# Side-chain swaps in a minibinder against an AhpC/TSA domain protein

The target was an alkyl hydroperoxide reductase subunit C/thiol-specific antioxidant (AhpC/TSA) domain-containing protein.

Target sequence: MKKRQFLQLAAGGLCLGGLGVLGSSQAQAPASSASSVSSSASAPQTELELLEHSLSGVDANGKKLALTDFPKQTVLVSFFTAGCNLCNHDLKLMREFYVRNVKRNFILLGISMDQNKADFDAYNQIVSVTVPKEQRFPILWRNAPGHKDSFGTIAKQPTHFVLDRKRHILLRREGTFQPNDWDMLWEWLDA

Starting binder sequence: QETEEEMRKRLRKELEAYNKGEVKKNSDVLLFASIMGLSGPYSEEEMDEIIDAYVKTQMEKEKQ

Predicted complex (target, then binder):
């Protein structure tokens, strides 16, 4: 019979420490304006969630599109480039989700950050051959003349935003969509 | 000027080289595979699917 006493070390041997000691010992500074610190630390995310976002752009065929074309819809906006494998993996999953939920007041919009129009056009051409029509969603080019949006600098690819029906952000994900993000999106569409 | 048969042979060689670790980055055929949601190493069936999609795109360009 095996002795299981060696298995009892489960308890959350959580290593909290490991961390951050290099820091900086913060000197501190003077500052006493504690209020400004507190507002900076939490305000950016809260302000982003309360901000009504805007987007107005142009697709590969020159068709104009704006977020205001989708009143009363939940919108997933995904920023990507054509050569981004992680983006393309996420977009494949999102196309499959989109087709199952198009009748639930849901729309998916893609925003290409490709530097060259040729790369944007090649992406759309490949989609037109390899993706079933019902899985296709509008894709705009961020560098098109006249494109404007309120989403700011996108530092990671992919980056996704879920907007509510009043165009406020419910979720900002830098990187690939995670299991909890899918669960939350499902819950928002089910409500 | 490349014929369809020559293109298919070239694309298959490129995918086979990728499977052996001899890949060139940013190859057009690897972009097709990526957008189709496939990652290597590619099976023979996957290579056929990727090549067919590439060839179909080139044929649609030539129909203009």
């Amino acid at each position: 019979m095996k002795k299981r006493q060696f298995l009892q070390l489960a308890a959350g041997g959580l290593c909290l420490g490991g961390l951050g000691v290099l820091g900086s010992s913060q000197a501190q500074a003077p500052a006493s304006s504690a209020s400004s610190v507190s507002s900076s630390a939490s305000a950016p995310q809260t302000e982003l969630e309360l901000l009504e976002h805007s987007l107005s752009g142009v697709d590969a065929n020159g068709k104009k599109l704006a977020l205001t074309d989708f009143p009363k819809q939940t919108v997933l906006v995904s920023f990507f480039t054509a050569g981004c494998n992680l983006c393309n993996h996420d977009l494949k999953l999102m196309r499959e989700f989109y087709v199952r939920n198009v009748k639930r007041n849901f729309i998916l919009l893609g925003i290409s950050m490709d530097q060259n129009k040729a790369d944007f056009d090649a992406y759309n051409q490949i989609v037109s051959v390899t993706v079933p029509k019902e899985q296709r969603f509008p894709i705009l080019w961020r560098n098109a003349p006249g494109h404007k949006d309120s989403f700011g600098t996108i530092a990671k690819q992919p980056t996704h935003f879920v907007l509510d029906r009043k165009r406020h952000i419910l979720l900002r994900r830098e990187g690939t969509f995670q299991p909890n993000d899918w669960d939350m999106l499902w819950e928002w569409l089910d409500a | 000027q490349e014929t369809e048969e020559e293109m298919r042979k070239r694309l298959r060689k490129e995918l086979e080289a990728y499977n052996k670790g001899e890949v060139k980055k940013n190859s057009d055929v690897l972009l097709f595979a990526s957008i189709m949601g496939l990652s290597g190493p590619y099976s023979e069936e996957e290579m056929d699917e990727i090549i067919d999609a590439y060839v179909k795109t080139q044929m649609e360009k030539e129909k203009q």

All structures and binding effects described here were computed, and none is an experimental observation.

Variant 1. The swaps M36A, E60Q and K61R together ranked worse than the starting binder, which remained the baseline, the best design so far. Met36, in the binder's second helix, had rested against the target's Thr130, while Glu60 and Lys61 in the third helix had only grazed the target's Val129 and Gln125, respectively. The variant could not be placed on the target with confidence, so its contacts were unknown. Trimming methionine to alanine may have removed useful nonpolar surface, but the effect could not be separated from those of the two milder swaps.

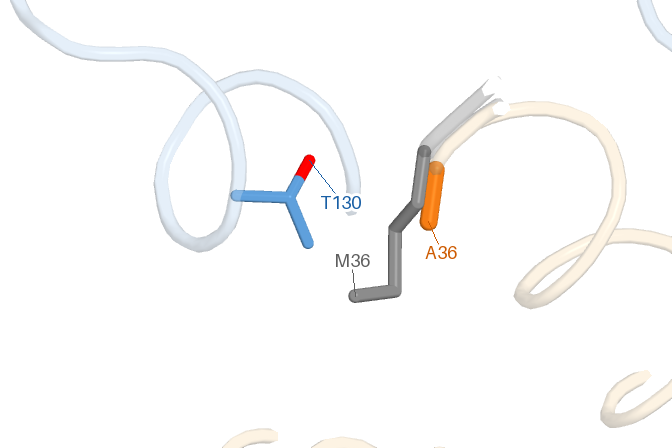
The M36A swap beside target Thr130, with the old side chain in gray, the new one in orange and the target in blue. Here and below, any dashes link polar atoms that lie close in one sampled model; some don't hold up in repeat predictions, and the text doesn't count them.

Variant 2. With F32Y, predicted affinity was higher, and this design became the baseline. Phe32, in the second helix, had packed against the target's Ile126, and tyrosine did the same. The swap preserved the aromatic ring, a good partner for a branched hydrocarbon side chain, and added a hydroxyl group. That group might have suited a partly exposed position, but it formed no new hydrogen bond to the target, and the contacts did not account for the gain.

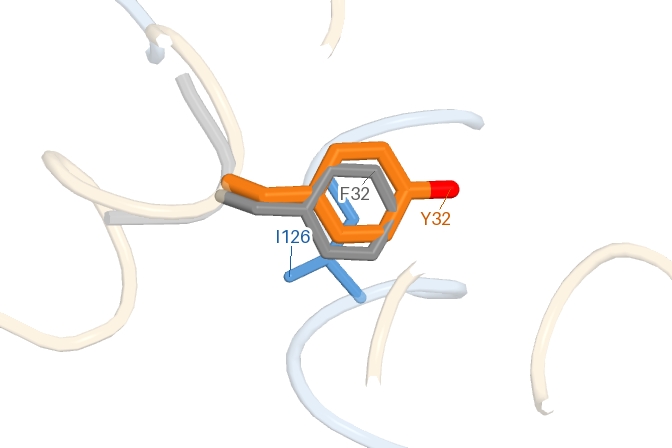
The F32Y swap with target Ile126.

Variant 3. The pair T57F and Q58L was computed to be strongly unfavorable and was dropped. In the baseline's third helix, Thr57 lay against the target's Gln125 and Val129, whereas Gln58 had no consistent partner on the target. No reliable binding arrangement emerged for the variant. Since position 57 was already close to the target's helix, a plausible inference was that a phenyl ring needed more room than was available, although a contribution from Leu58 could not be excluded.

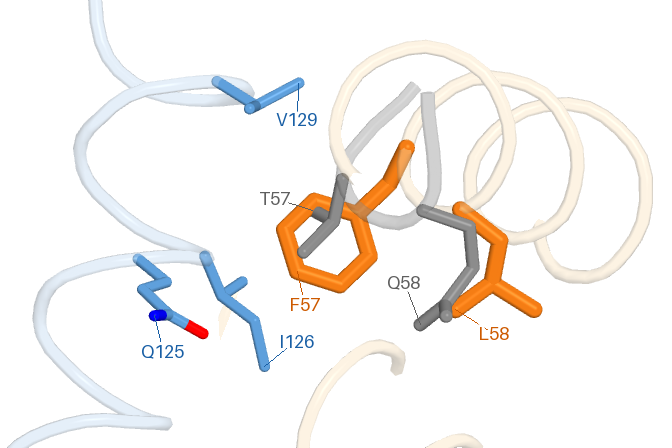
The T57F and Q58L swaps near target Gln125, Ile126 and Val129.

Variant 4. Combining S34N with I35V was predicted to be harmless, but it brought no clear gain and the baseline was kept. Both positions lay in the second helix. Ser34 had formed hydrogen bonds with the target's Asn85 and Asn88; Asn34 still bonded to Asn85 and reached Asn88 through a backbone hydrogen bond. Val35, one carbon smaller than isoleucine, retained the packing against the target's Tyr123 and Ile126. Each swap preserved the character of its site, polar at 34 and branched and nonpolar at 35, which probably explained the tolerance.

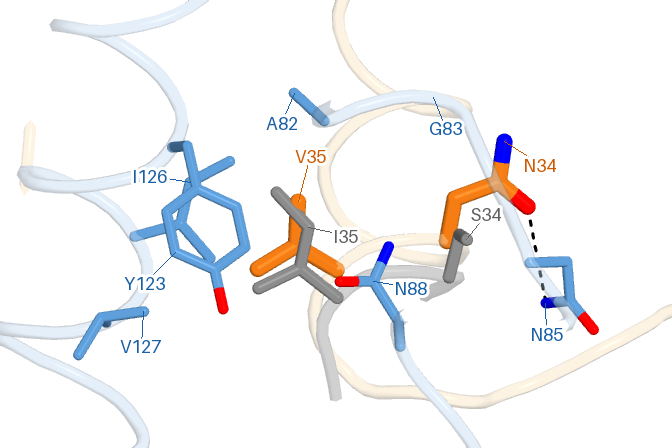
The S34N and I35V swaps among target residues including Asn85, Asn88, Tyr123 and Ile126.

Variant 5. The design carrying Y54F and T57A ranked better, and both third-helix swaps were carried forward. Tyr54 had made no lasting contact with the target, but Phe54 settled against its Ile126 and Thr130. Position 57 exchanged the target's Gln125 for Thr130 while keeping Val129. The binder also shifted: its Leu31 gained the target's Ala122 and Tyr123, its Tyr32 gained Thr130, and its Lys56 left Val129. A less polar ring and a smaller neighbor may have let the two helices sit more snugly on this largely nonpolar surface, though neither swap was tested alone.

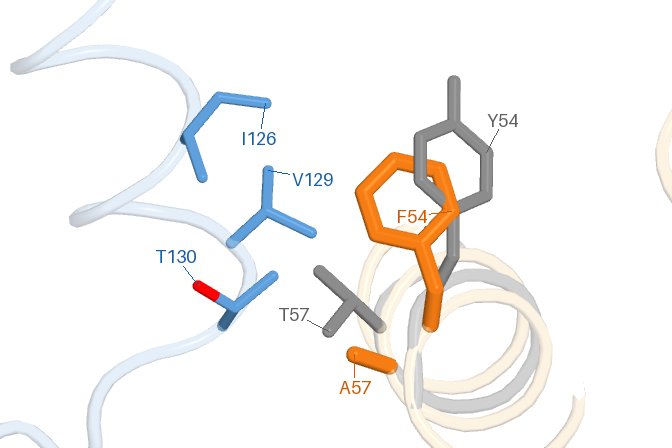
The Y54F and T57A swaps near target Ile126, Val129 and Thr130, with the old binder laid onto the new pose.

Variant 6. Y32F and I35V together lowered predicted affinity, and neither was retained. Phe32 kept the tyrosine's contacts with the target's Ile126 and Thr130. Val35 still met the target's Tyr123 and Ile126, but the backbone hydrogen bond from Ile35 to the target's Arg95 disappeared. As the binder moved, its Leu31 traded Ala122 and Tyr123 for Ala82, and its Phe54 lost Ile126. The result agreed with the preference for tyrosine in variant 2, although valine, tolerated in variant 4, might also have mattered in this newer setting.

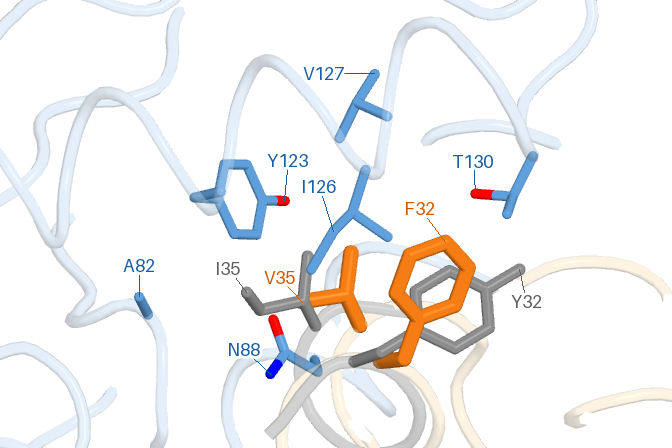
The Y32F and I35V swaps near target Tyr123, Ile126, Val127 and Thr130, with the old binder laid onto the new pose.

Variant 7. L31S, S34T and M36W, all in the second helix, were jointly predicted to be very harmful, leaving the baseline unchanged. Leu31 had covered the target's Ala122, Tyr123 and Ile126, Ser34 had hydrogen-bonded to Asn85 and Asn88, and Met36 had just brushed Lys92. The variant's position on the target was too uncertain to interpret. Serine would supply little of leucine's nonpolar surface, making L31S a likely cause, but the added branch at 34 and the large indole ring at 36 could also have interfered.

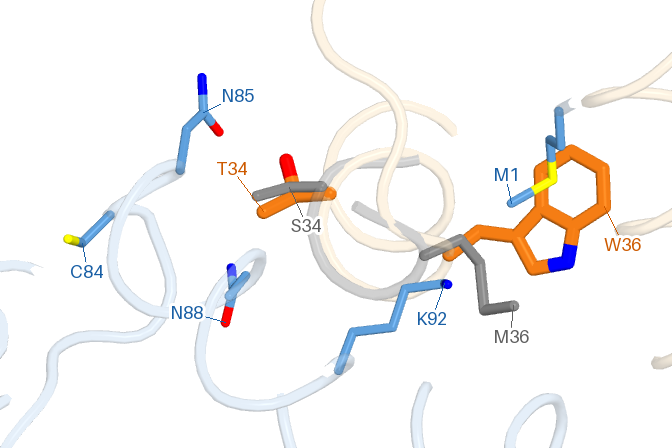
The S34T and M36W swaps near target Cys84, Asn85, Asn88 and Lys92, with the variant laid onto the earlier design's pose.

Variant 8. The combination of I35Y, G37H and F54I ranked far worse and was discarded. Ile35 had packed against the target's Tyr123 and Ile126 and made a backbone hydrogen bond to Arg95. Gly37, in the loop after the second helix, had lightly touched the target's His89 and Lys92, and Phe54 had lain on Ile126 and Thr130. No trustworthy pose was obtained. Rings at 35 and 37 may have crowded the interface, while isoleucine at 54 may have lacked the reach of phenylalanine; their separate effects were unresolved.

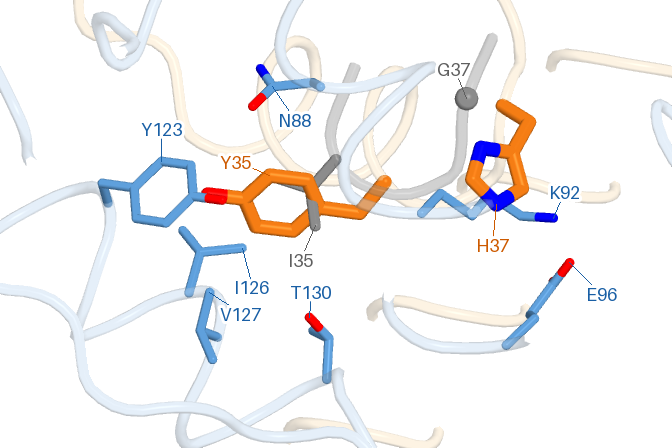
The I35Y and G37H swaps among target residues including Asn88, Lys92, Tyr123 and Ile126, with the variant laid onto the earlier design's pose.

Variant 9. V55A was computed to be favorable and entered the baseline. Neither valine nor alanine at this third-helix position made a persistent contact with the target, although the binder's loop residue Ser39 newly packed against the target's Asn85. The benefit was therefore probably indirect. Alanine fits a helix more readily than valine, whose side chain branches next to the backbone, and it may have steadied the helix that presented Phe54.

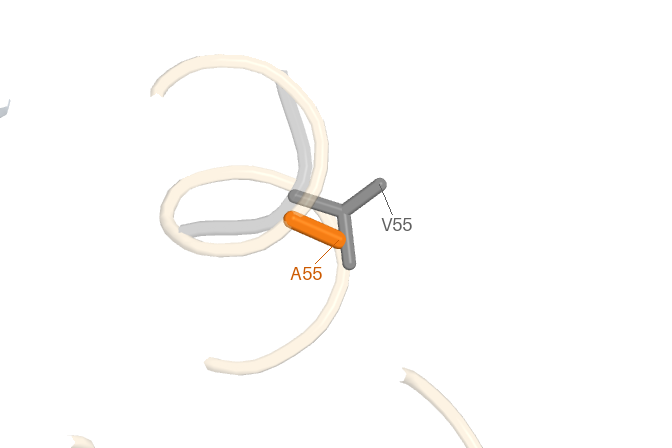
The V55A swap, with the old binder laid onto the new pose and no target residue close enough to be drawn.

Variant 10. For S27P, predicted affinity was lower, so serine stayed. Position 27 lay in the loop leading into the second helix, and neither residue engaged the target consistently. The binder nevertheless adopted a different pose. Proline restricts backbone rotation and lacks an amide hydrogen, so it may have altered how the loop positioned the helix that followed.

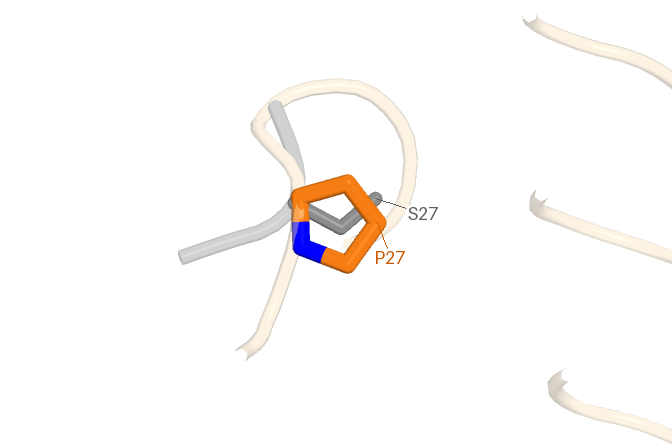
The S27P swap, with the old binder laid onto the new pose and no target residue near enough to appear.

Variant 11. The single swap N26I ranked worse than the baseline and was set aside. In the same loop, Asn26 had made glancing contact with the target's Asp119, whereas Ile26 only skimmed Gly83. The binder shifted, bringing its Asp28 against the target's Ile126 while its Phe54 lost Thr130 and its Ala57 lost Val129 and Thr130. In this setting, isoleucine apparently found little surface to bury, and the accompanying movement loosened the third helix's packing.

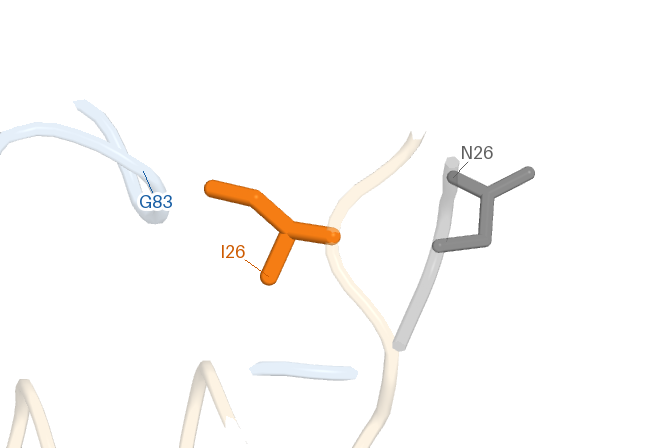
The N26I swap near target Gly83, with the old binder laid onto the new pose.

Variant 12. N26I paired with M59L was predicted to be harmful, and the baseline stood. Ile26 again had only marginal contact with the target's Gly83, and position 59 in the third helix had no regular target partner as either methionine or leucine. In the shifted pose, the binder's Asp28 met the target's Ile126 and its Met36 met Val131, but Ala57 parted from Thr130 and Gln58 from Val129. The resemblance to variant 11 suggested that M59L did not offset the loop swap.

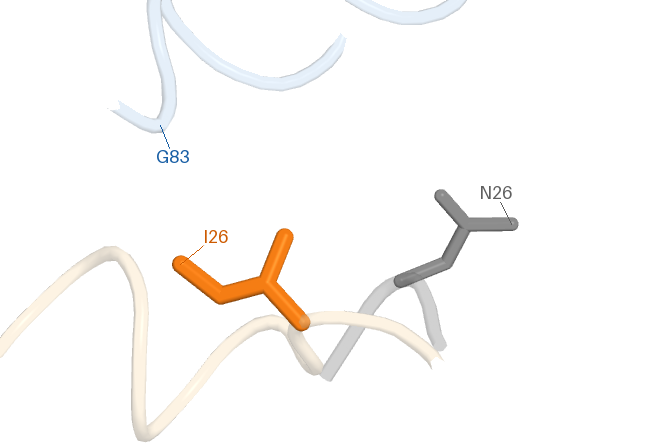
The N26I swap in this variant beside target Gly83, with the old binder laid onto the new pose.

Variant 13. With L31K and E49A, predicted affinity was much lower, and both swaps were rejected. Leu31 had nestled among the target's Ala82, Ala122, Tyr123 and Ile126, of which Lys31 retained only Ile126. Position 49, in the third helix, made no sustained target contact before or after. The binder moved, its Tyr32 losing Thr130, Ser39 losing Asn85 and Phe54 losing Ile126, while Lys56 regained Val129. A charged amine is costly to bury among nonpolar groups, so L31K was the likelier cause, although it was not isolated.

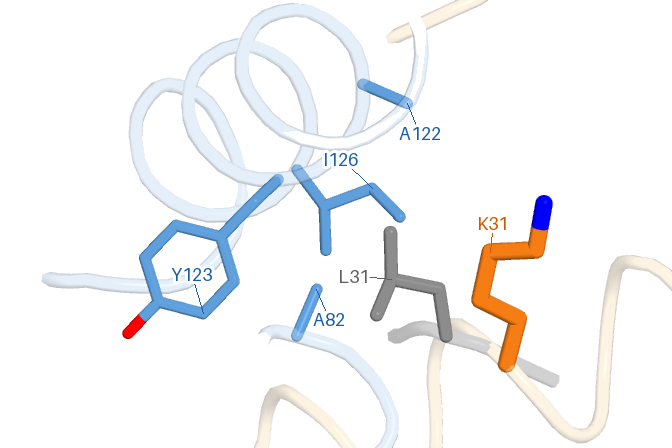
The L31K swap with target Ala82, Ala122, Tyr123 and Ile126.

Variant 14. A57Y on its own ranked far worse, and alanine was kept. Ala57 had fitted against the target's Val129 and Thr130, whereas Tyr57 lay on Gln125, Ile126 and Val129. The ring found partners, but the binder was displaced: its Phe54 came away from both Ile126 and Thr130, and its Gln58 from Val129. Together with variant 3, this suggested that an aromatic side chain at 57 acted as a wedge, holding the third helix off the target.

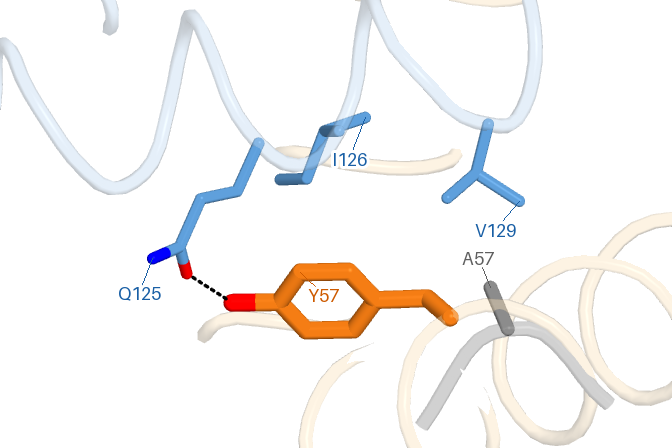
The A57Y swap near target Gln125, Ile126 and Val129, with the old binder laid onto the new pose.

Variant 15. G40I and P41V were together computed to be highly unfavorable and went no further. Gly40 and Pro41, in the loop between the second and third helices, had no stable contacts with the target, and the variant yielded no dependable pose. Glycine permits backbone angles that other residues resist, while proline fixes part of a turn. Replacing both with branched residues may have distorted the connection between the two binding helices.

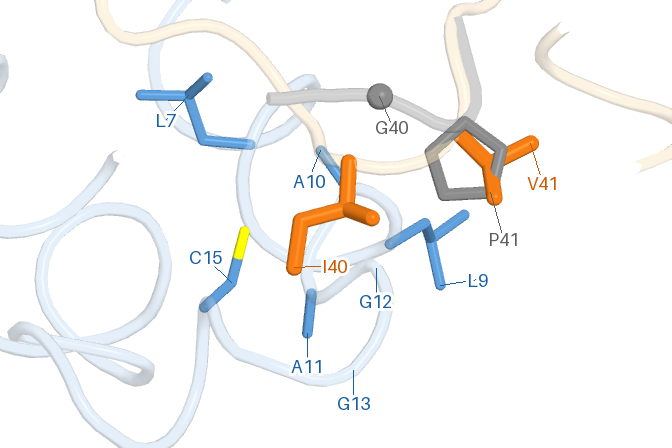
The G40I and P41V swaps near target residues including Leu7, Leu9, Ala10 and Cys15, with the variant laid onto the earlier design's pose.

Variant 16. G40M was predicted to be very harmful, so the baseline retained glycine. Met40, like Gly40, had no consistent contact with the target. The binder shifted, however, so that its Leu31 lost the target's Ala122 and Tyr123 and its Ser39 lost Asn85, while its Lys56 picked up Val129. Because this swap stood alone, it supported the inference that the loop needed glycine's small size or backbone freedom, even with Pro41 intact.

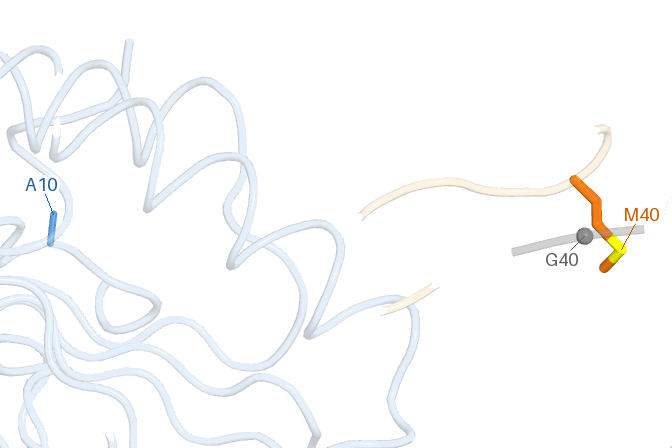
The G40M swap near target Ala10.

Variant 17. The swaps L11M, N26I and Q58L together ranked better, and all were adopted. Position 11, in the first helix, had no steady partner on the target as leucine or methionine. Position 26 again exchanged a slight touch on the target's Asp119 for one on Gly83. Gln58 had packed against the target's Val129, which Leu58 only grazed, and the binder's Ala57 lost Val129 and Thr130. These contacts did not explain the improvement. Since N26I alone had ranked worse, its companions may have compensated through the binder's internal packing or helix stability, but no single swap could be credited.

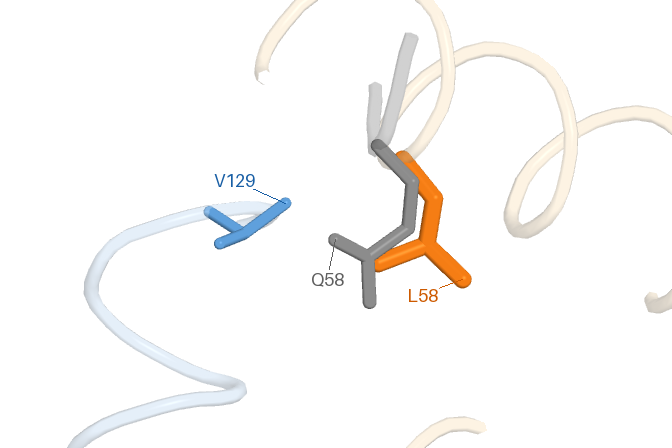
The Q58L swap beside target Val129.

Variant 17 was the best design overall. It carried L11M, N26I, F32Y, Y54F, V55A, T57A and Q58L, ranked far better than the starting binder, and had a confidently predicted interface.

Final binder sequence: QETEEEMRKRMRKELEAYNKGEVKKISDVLLYASIMGLSGPYSEEEMDEIIDAFAKALMEKEKQ

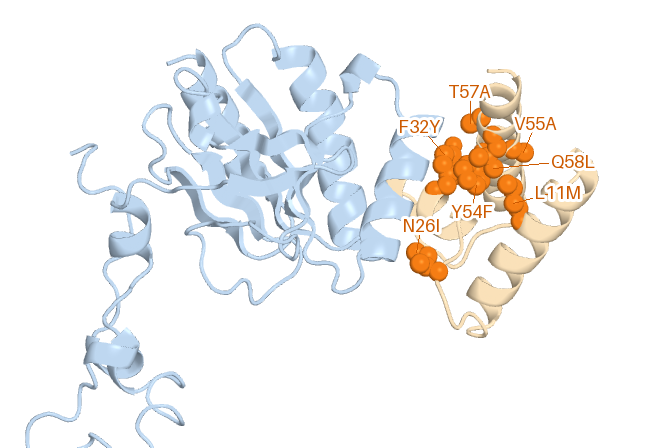
The final complex, with the target in pale blue, the binder in pale orange and the side chains that differ from the start as orange spheres.

Overall, the predictions favored a binder that covered the target's helical surface around Ile126 with well-fitted nonpolar and aromatic side chains. In the final model, the binder's Leu31 packed against Ala82, Ala122, Tyr123 and Ile126, and its Ile35 against Tyr123, Ile126 and Val127. Both sites appeared to suit branched hydrocarbons, with valine tolerated at 35 in one setting. The binder's Tyr32 and Phe54 each spanned Ile126 and Thr130; tyrosine was preferred over phenylalanine at 32, while phenylalanine at 54 was favored in combination with alanine at 57. At the edge, the binder's Met36 rested on Thr130 and its Lys61 on Val129.

The neighboring polar patch was matched by hydrogen-bonding groups. The binder's Ser34 bonded to the target's Asn85 and Asn88, a role that asparagine could also fill, while its Ser39 lay against Asn85 and its Ile35 made a backbone hydrogen bond to Arg95. Away from direct contact, the predictions favored alanine at binder position 55 and glycine at 40. They disfavored an aromatic ring at 57 and proline at 27 and, on the less certain evidence of combined swaps, a polar or charged residue at 31 and added bulk at 35 and 37.